# Side-chain changes in a minibinder against a Tenacibaculum histidine kinase

The target was a histidine kinase from Tenacibaculum, possibly just one domain of the protein.

Target sequence: MIQPNLTYIQKLANGDKDFEQQLLAVIQKEFPTEKTLYFNLLKEKKYNELAELIHKIKHKFTILGLEKETILASNFEKDIKEQNFNLQEKFETILNTISDFLTTI

The binding site lay on helices, combining a largely nonpolar patch (Y8, L12, F19, L23, V26, I63) with polar and charged residues such as H55, K58, H59 and E67. The binder had 91 residues and met this site with two helices.

Starting binder: SRPLTREEELEQEEAHIIEMIRDLKEDIEELKEEVEEKLGEVEELLGNPSKELVDRIITLILKIAMYPFLIVEGKKMLREVRRQLREERAQ

Helix 1 of the binder made mostly polar contacts, while helix 2 covered the nonpolar patch. All structures and binding effects described here were computed and would need experimental confirmation. Each design was made from the running best and compared with it, and substitutions always refer to the binder.

## 1. E36A and I58T

Predicted affinity for the target increased following E36A and I58T, with the starting binder as reference. Neither position, in helices 1 and 2 respectively, touched the target consistently before or after, so contacts did not explain the gain. Both substitutions were carried forward.

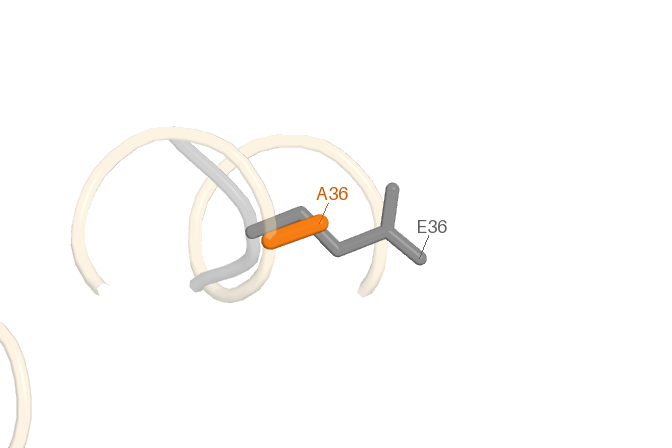
E36A, with no target residue near enough to draw; close-ups show old side chains in gray, new ones in orange and target residues in blue. These views use one predicted model apiece and draw its polar contacts as dashes; a bond that most other predictions lack is treated as absent in the text.

## 2. V54A and A65I

V54A and A65I together were predicted to favor complex formation. Position 54 stayed clear of the target. Also on helix 2, A65 had only grazed target L12 and F19, whereas isoleucine packed against both. The larger nonpolar side chain plausibly filled a gap, although this pair could not establish that. Both were kept.

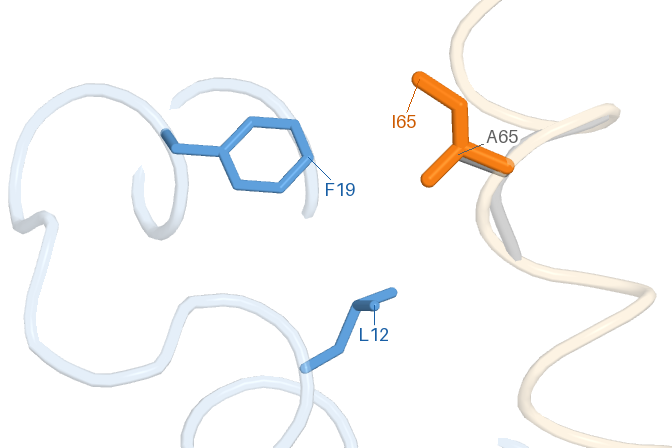
A65I beside target L12 and F19.

## 3. F69M and L70H

The F69M, L70H variant lost much of its predicted affinity. On helix 2, F69 had rested against target Y8, K11 and L12, and L70 against target T62 and I63. The variant could not be placed reliably on the target. Losing an aromatic ring, adding polarity beside the patch, or both may have been responsible. Neither substitution was kept.

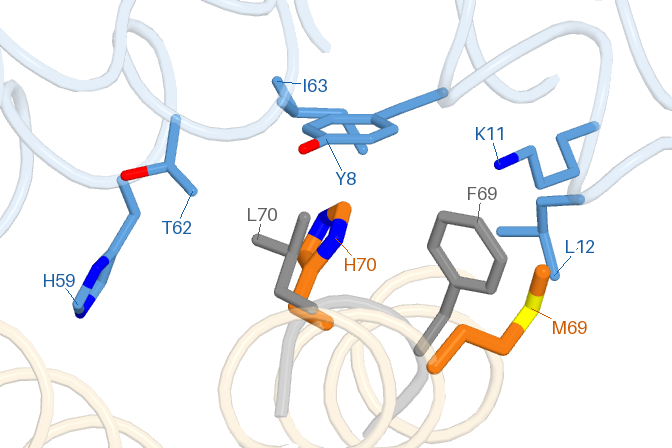
F69M and L70H overlaid on the earlier pose, with target Y8, K11, L12, H59, T62 and I63.

## 4. M20R

With M20R, the binder was predicted to bind the target more readily. Methionine at this helix 1 position had only brushed target T62 and T70. Arginine packed against T62 and formed a salt bridge with target E67, suggesting that its length and positive charge both suited the spot. This became the running best.

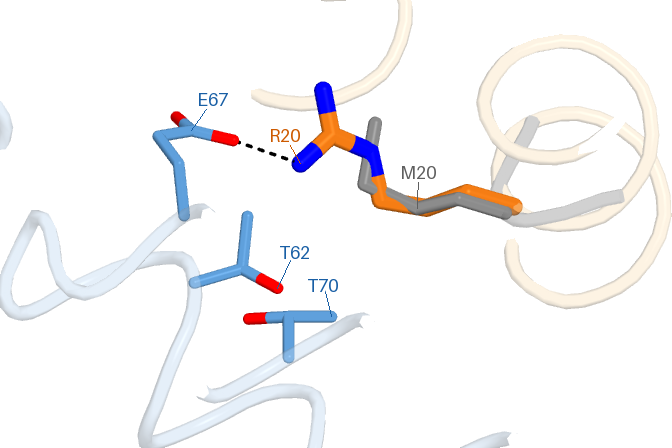
M20R with target T62, E67 and T70.

## 5. I65A

The I65A form was predicted to grip the target far less tightly. Isoleucine had packed against target L12 and F19, and with alanine no dependable binding arrangement emerged. This single reversal supported the idea that nonpolar bulk at 65 mattered, at least in this background. I65 stayed.

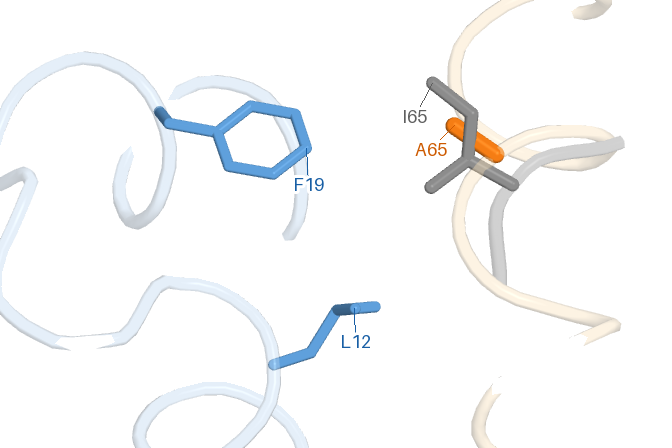
I65A overlaid on the earlier pose, with target L12 and F19.

## 6. H16N and R20M

Computed affinity fell sharply following H16N and R20M. Asparagine at 16, on helix 1, still lay against target I71. Methionine at 20 lost the salt bridge to target E67 and scarcely reached T62, while binder I65 lost contact with target L12. Undoing M20R was the likelier cause, and the pair was discarded.

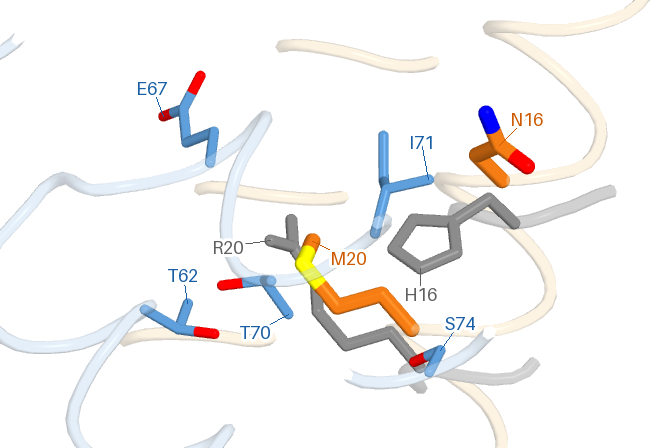
H16N and R20M with target T62, E67, T70, I71 and S74.

## 7. L62N and L70K

L62N with L70K was predicted to strongly disfavor complex formation. L62 had contacted target F19, Q22 and V26, and L70 target T62 and I63. The variant's position on the target was uncertain. Burying an amide or a charge without a partner is costly, which may explain the loss. Both leucines stayed.

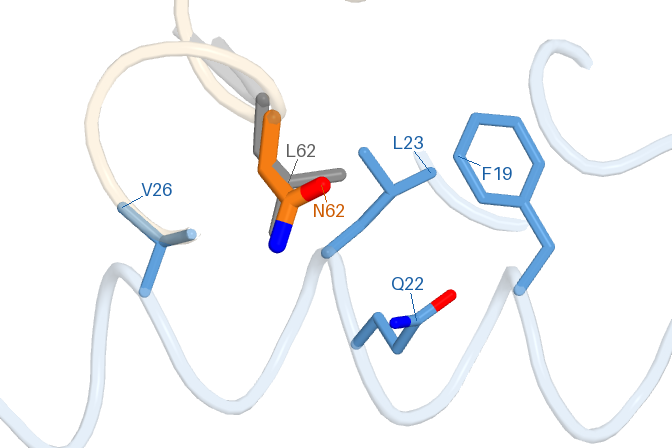
L62N overlaid on the earlier pose, with target F19, Q22, L23 and V26.

## 8. D23V and K76R

The D23V, K76R variant lost a great deal of predicted affinity. D23 on helix 1 had lain against target H55 and paired with target K58, a salt bridge valine cannot make. K76 on helix 2 had sat near target K11, and arginine retained that like charge. With no trustworthy complex to inspect, the missing acid was only a suspect. Both were dropped.

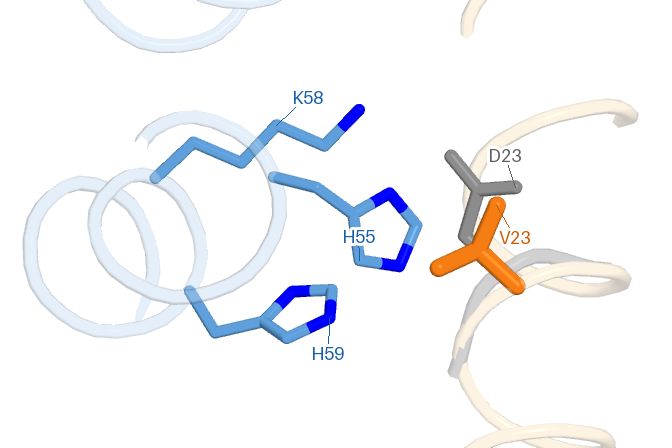
D23V overlaid on the earlier pose, with target H55, K58 and H59.

## 9. R20K and Y67A

Carrying R20K and Y67A, the binder was expected to bind much less readily. R20 had engaged target T62 and E67, and Y67 on helix 2 had packed against target H59. No clear binding mode remained. Lysine kept the charge with less reach and alanine removed the ring, so either could have contributed. Neither was kept.

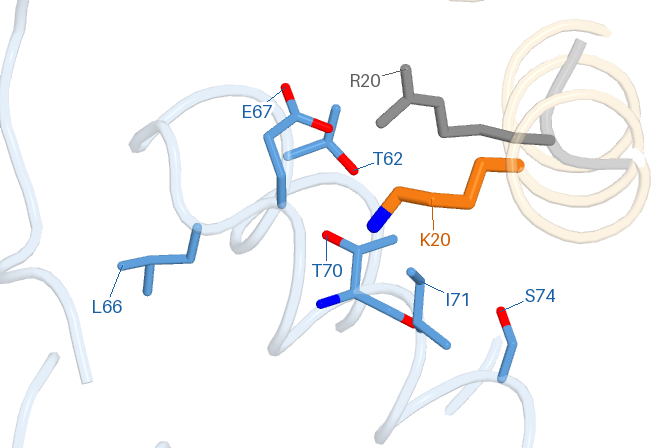
R20K overlaid on the earlier pose, with target T62, L66, E67, T70, I71 and S74.

## 10. I65H and M66L

The I65H, M66L form had a far looser predicted grip. Histidine hardly touched target L12 and F19. M66 had spanned target L12, L23, V26 and I63, but leucine reached only L12 and I63. Binder L62 and K63 also lost target V26, and binder R56 lost its salt bridge to target E30. Poorer central packing apparently disturbed the wider helix 2 interface, and both substitutions were discarded.

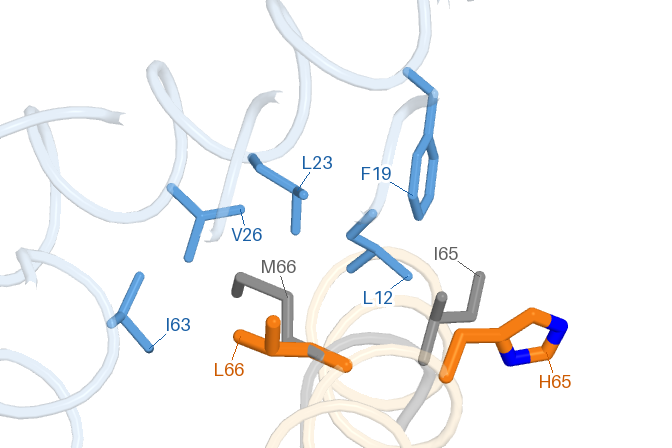
I65H and M66L with target L12, F19, L23, V26 and I63.

## 11. E52P

Predicted affinity decreased following E52P. Neither side chain made lasting contact with the target. Proline lacks a backbone hydrogen-bond donor and may have disturbed helix 2, but the contacts offered no explanation. E52 stayed.

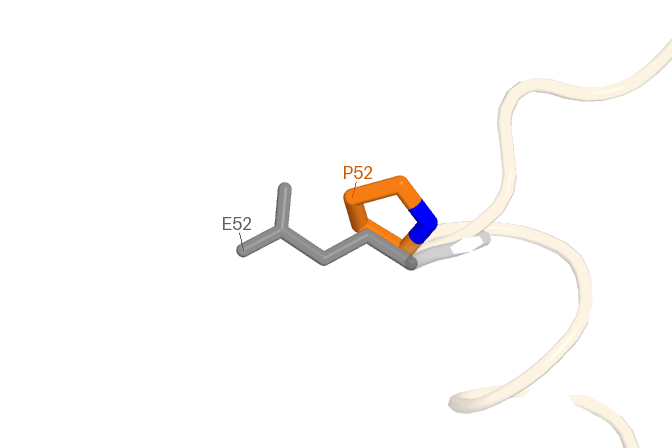
E52P, with no target residue close enough to draw.

## 12. E33V and P68K

E33V and P68K were together predicted to favor complex formation. Neither position engaged the target before or after, and binder M66 lost its contact with target L12, so contacts did not account for the gain. Removing a proline from within helix 2 may have steadied it, though E33V on helix 1 could also have contributed. Both were carried forward.

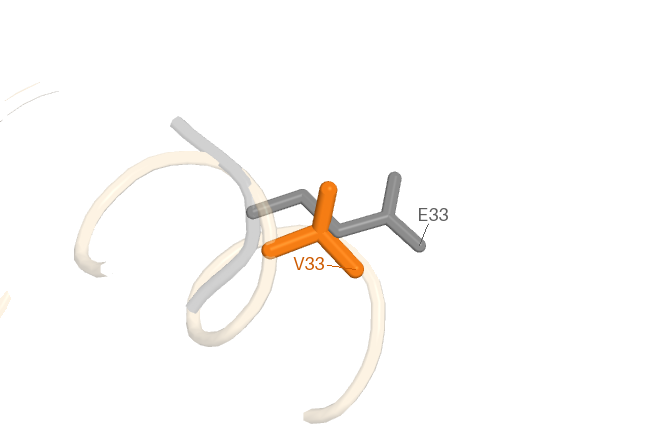
E33V, with no target residue in drawing range.

## 13. D27N and Y67R

The D27N, Y67R variant lost predicted affinity heavily and had no reliable placement. D27 on helix 1 had hydrogen-bonded to target H55 and H59, and Y67 had rested on H59. Removing an acid and adding a base may both have been unsuitable near these histidines and the neighboring lysines. Neither was kept.

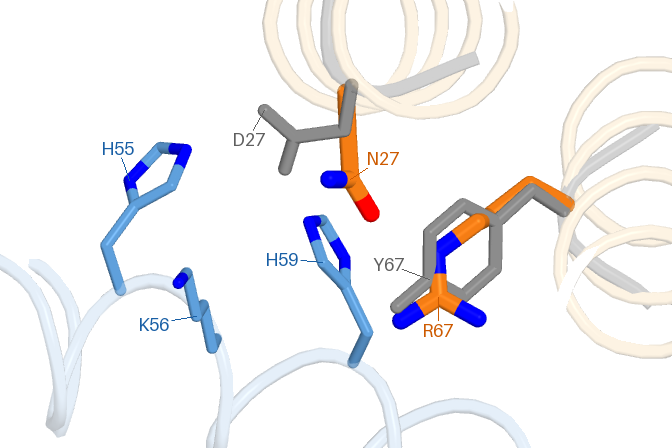
D27N and Y67R with target H55, K56 and H59.

## 14. H16N and T59S

With H16N and T59S, the binder was predicted to bind about as before. Asparagine maintained the contact with target I71. On helix 2, serine, lacking threonine's methyl group, only skimmed target V26, apparently at little cost. This result further implicated R20M in design 6. The running best was unchanged.

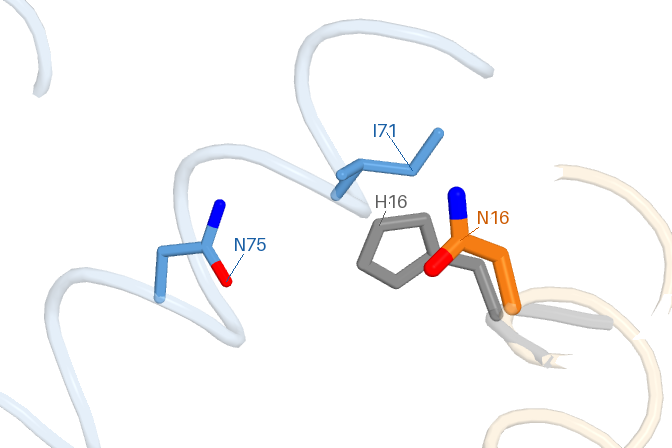
H16N with target I71 and N75.

## 15. M66E and F69W

The M66E, F69W form was computed to grip much less tightly, with no convincing bound arrangement. M66 had packed against target L23, V26 and I63, an unpromising place for a charge. Tryptophan may also have been too large for the space F69 occupied by target Y8, K11 and L12. Both were dropped.

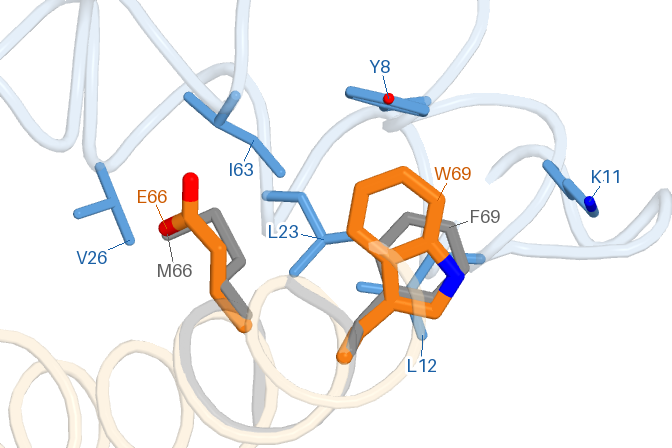
M66E and F69W overlaid on the earlier pose, with target Y8, K11, L12, L23, V26 and I63.

## 16. H16N and V33A

Predicted affinity was roughly maintained following H16N and V33A. Position 16 still met target I71, and position 33 remained out of contact. Binder D27 gained packing against target H59, while binder M77 lost target E67. Valine itself thus seemed unnecessary at 33, but the running best stood.

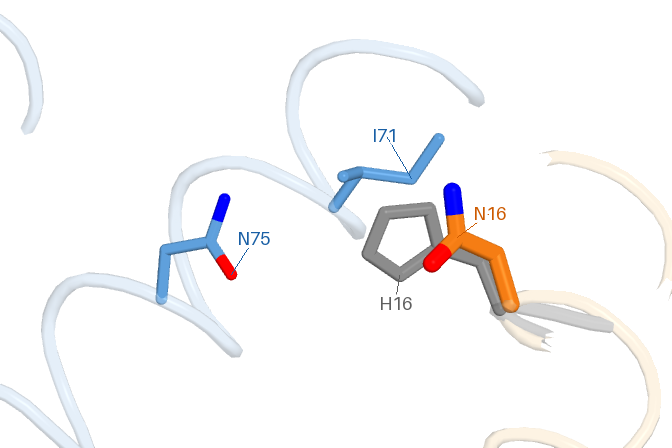
H16N beside target I71 and N75.

## 17. F69L

F69L was predicted to disfavor complex formation markedly. Phenylalanine had covered target Y8, K11 and L12, while leucine reached only L12. Binder I65 also lost target L12, binder M77 lost target E67, and binder K76 no longer lay near target K11. Nonpolar character alone appeared insufficient without the ring's size and shape. F69 stayed.

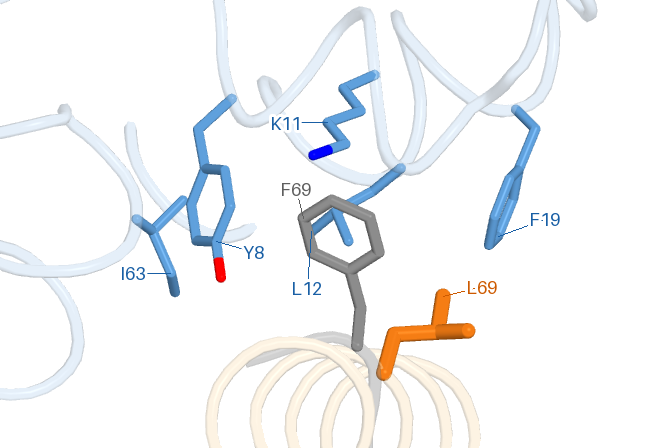
F69L with target Y8, K11, L12, F19 and I63.

## 18. H16N and K68R

The H16N, K68R variant essentially kept its predicted affinity. Asparagine again touched target I71, neither basic residue at 68 engaged the target, and binder M77 lost contact with target E67. The exchanges seemed tolerated but were not carried forward.

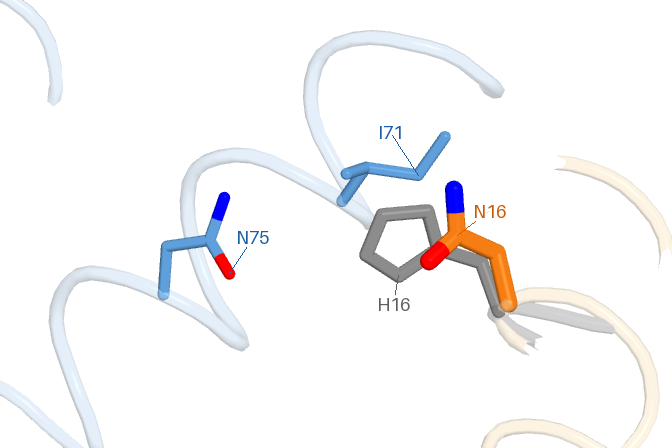
H16N next to target I71 and N75.

## What the target favored

Design 12 was the overall best, carrying M20R, E33V, E36A, V54A, I58T, A65I and P68K. Its interface was modelled with confidence, and its predicted binding was far better than that of the starting binder.

Final binder: SRPLTREEELEQEEAHIIERIRDLKEDIEELKVEVAEKLGEVEELLGNPSKELADRITTLILKIIMYKFLIVEGKKMLREVRRQLREERAQ

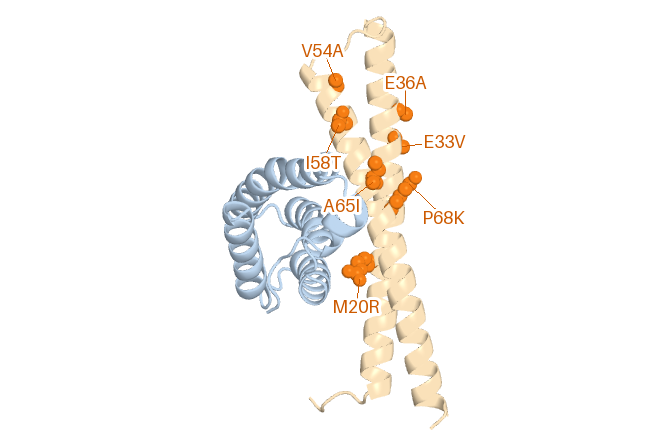
The final complex, with the target pale blue, the binder pale orange and side chains differing from the start as orange spheres.

The predictions favored closely fitted nonpolar side chains on binder helix 2: isoleucine at 65 against target L12, and phenylalanine at 69 across target Y8, K11 and L12. On helix 1, they favored arginine at 20, reaching target T62 and E67. Single substitutions supported all three.

Paired substitutions gave less direct support for binder L62, M66 and L70 on the nonpolar patch, Y67 against target H59, and acids at 23 and 27 facing target K58, H55 and H59. Binder positions 16, 33, 59 and 68 tolerated the modest exchanges tried.

The predictions argued against shrinking binder residues 65 or 69, placing polar or charged groups on the nonpolar patch, giving up the salt bridge to target E67, or introducing proline at position 52 of binder helix 2.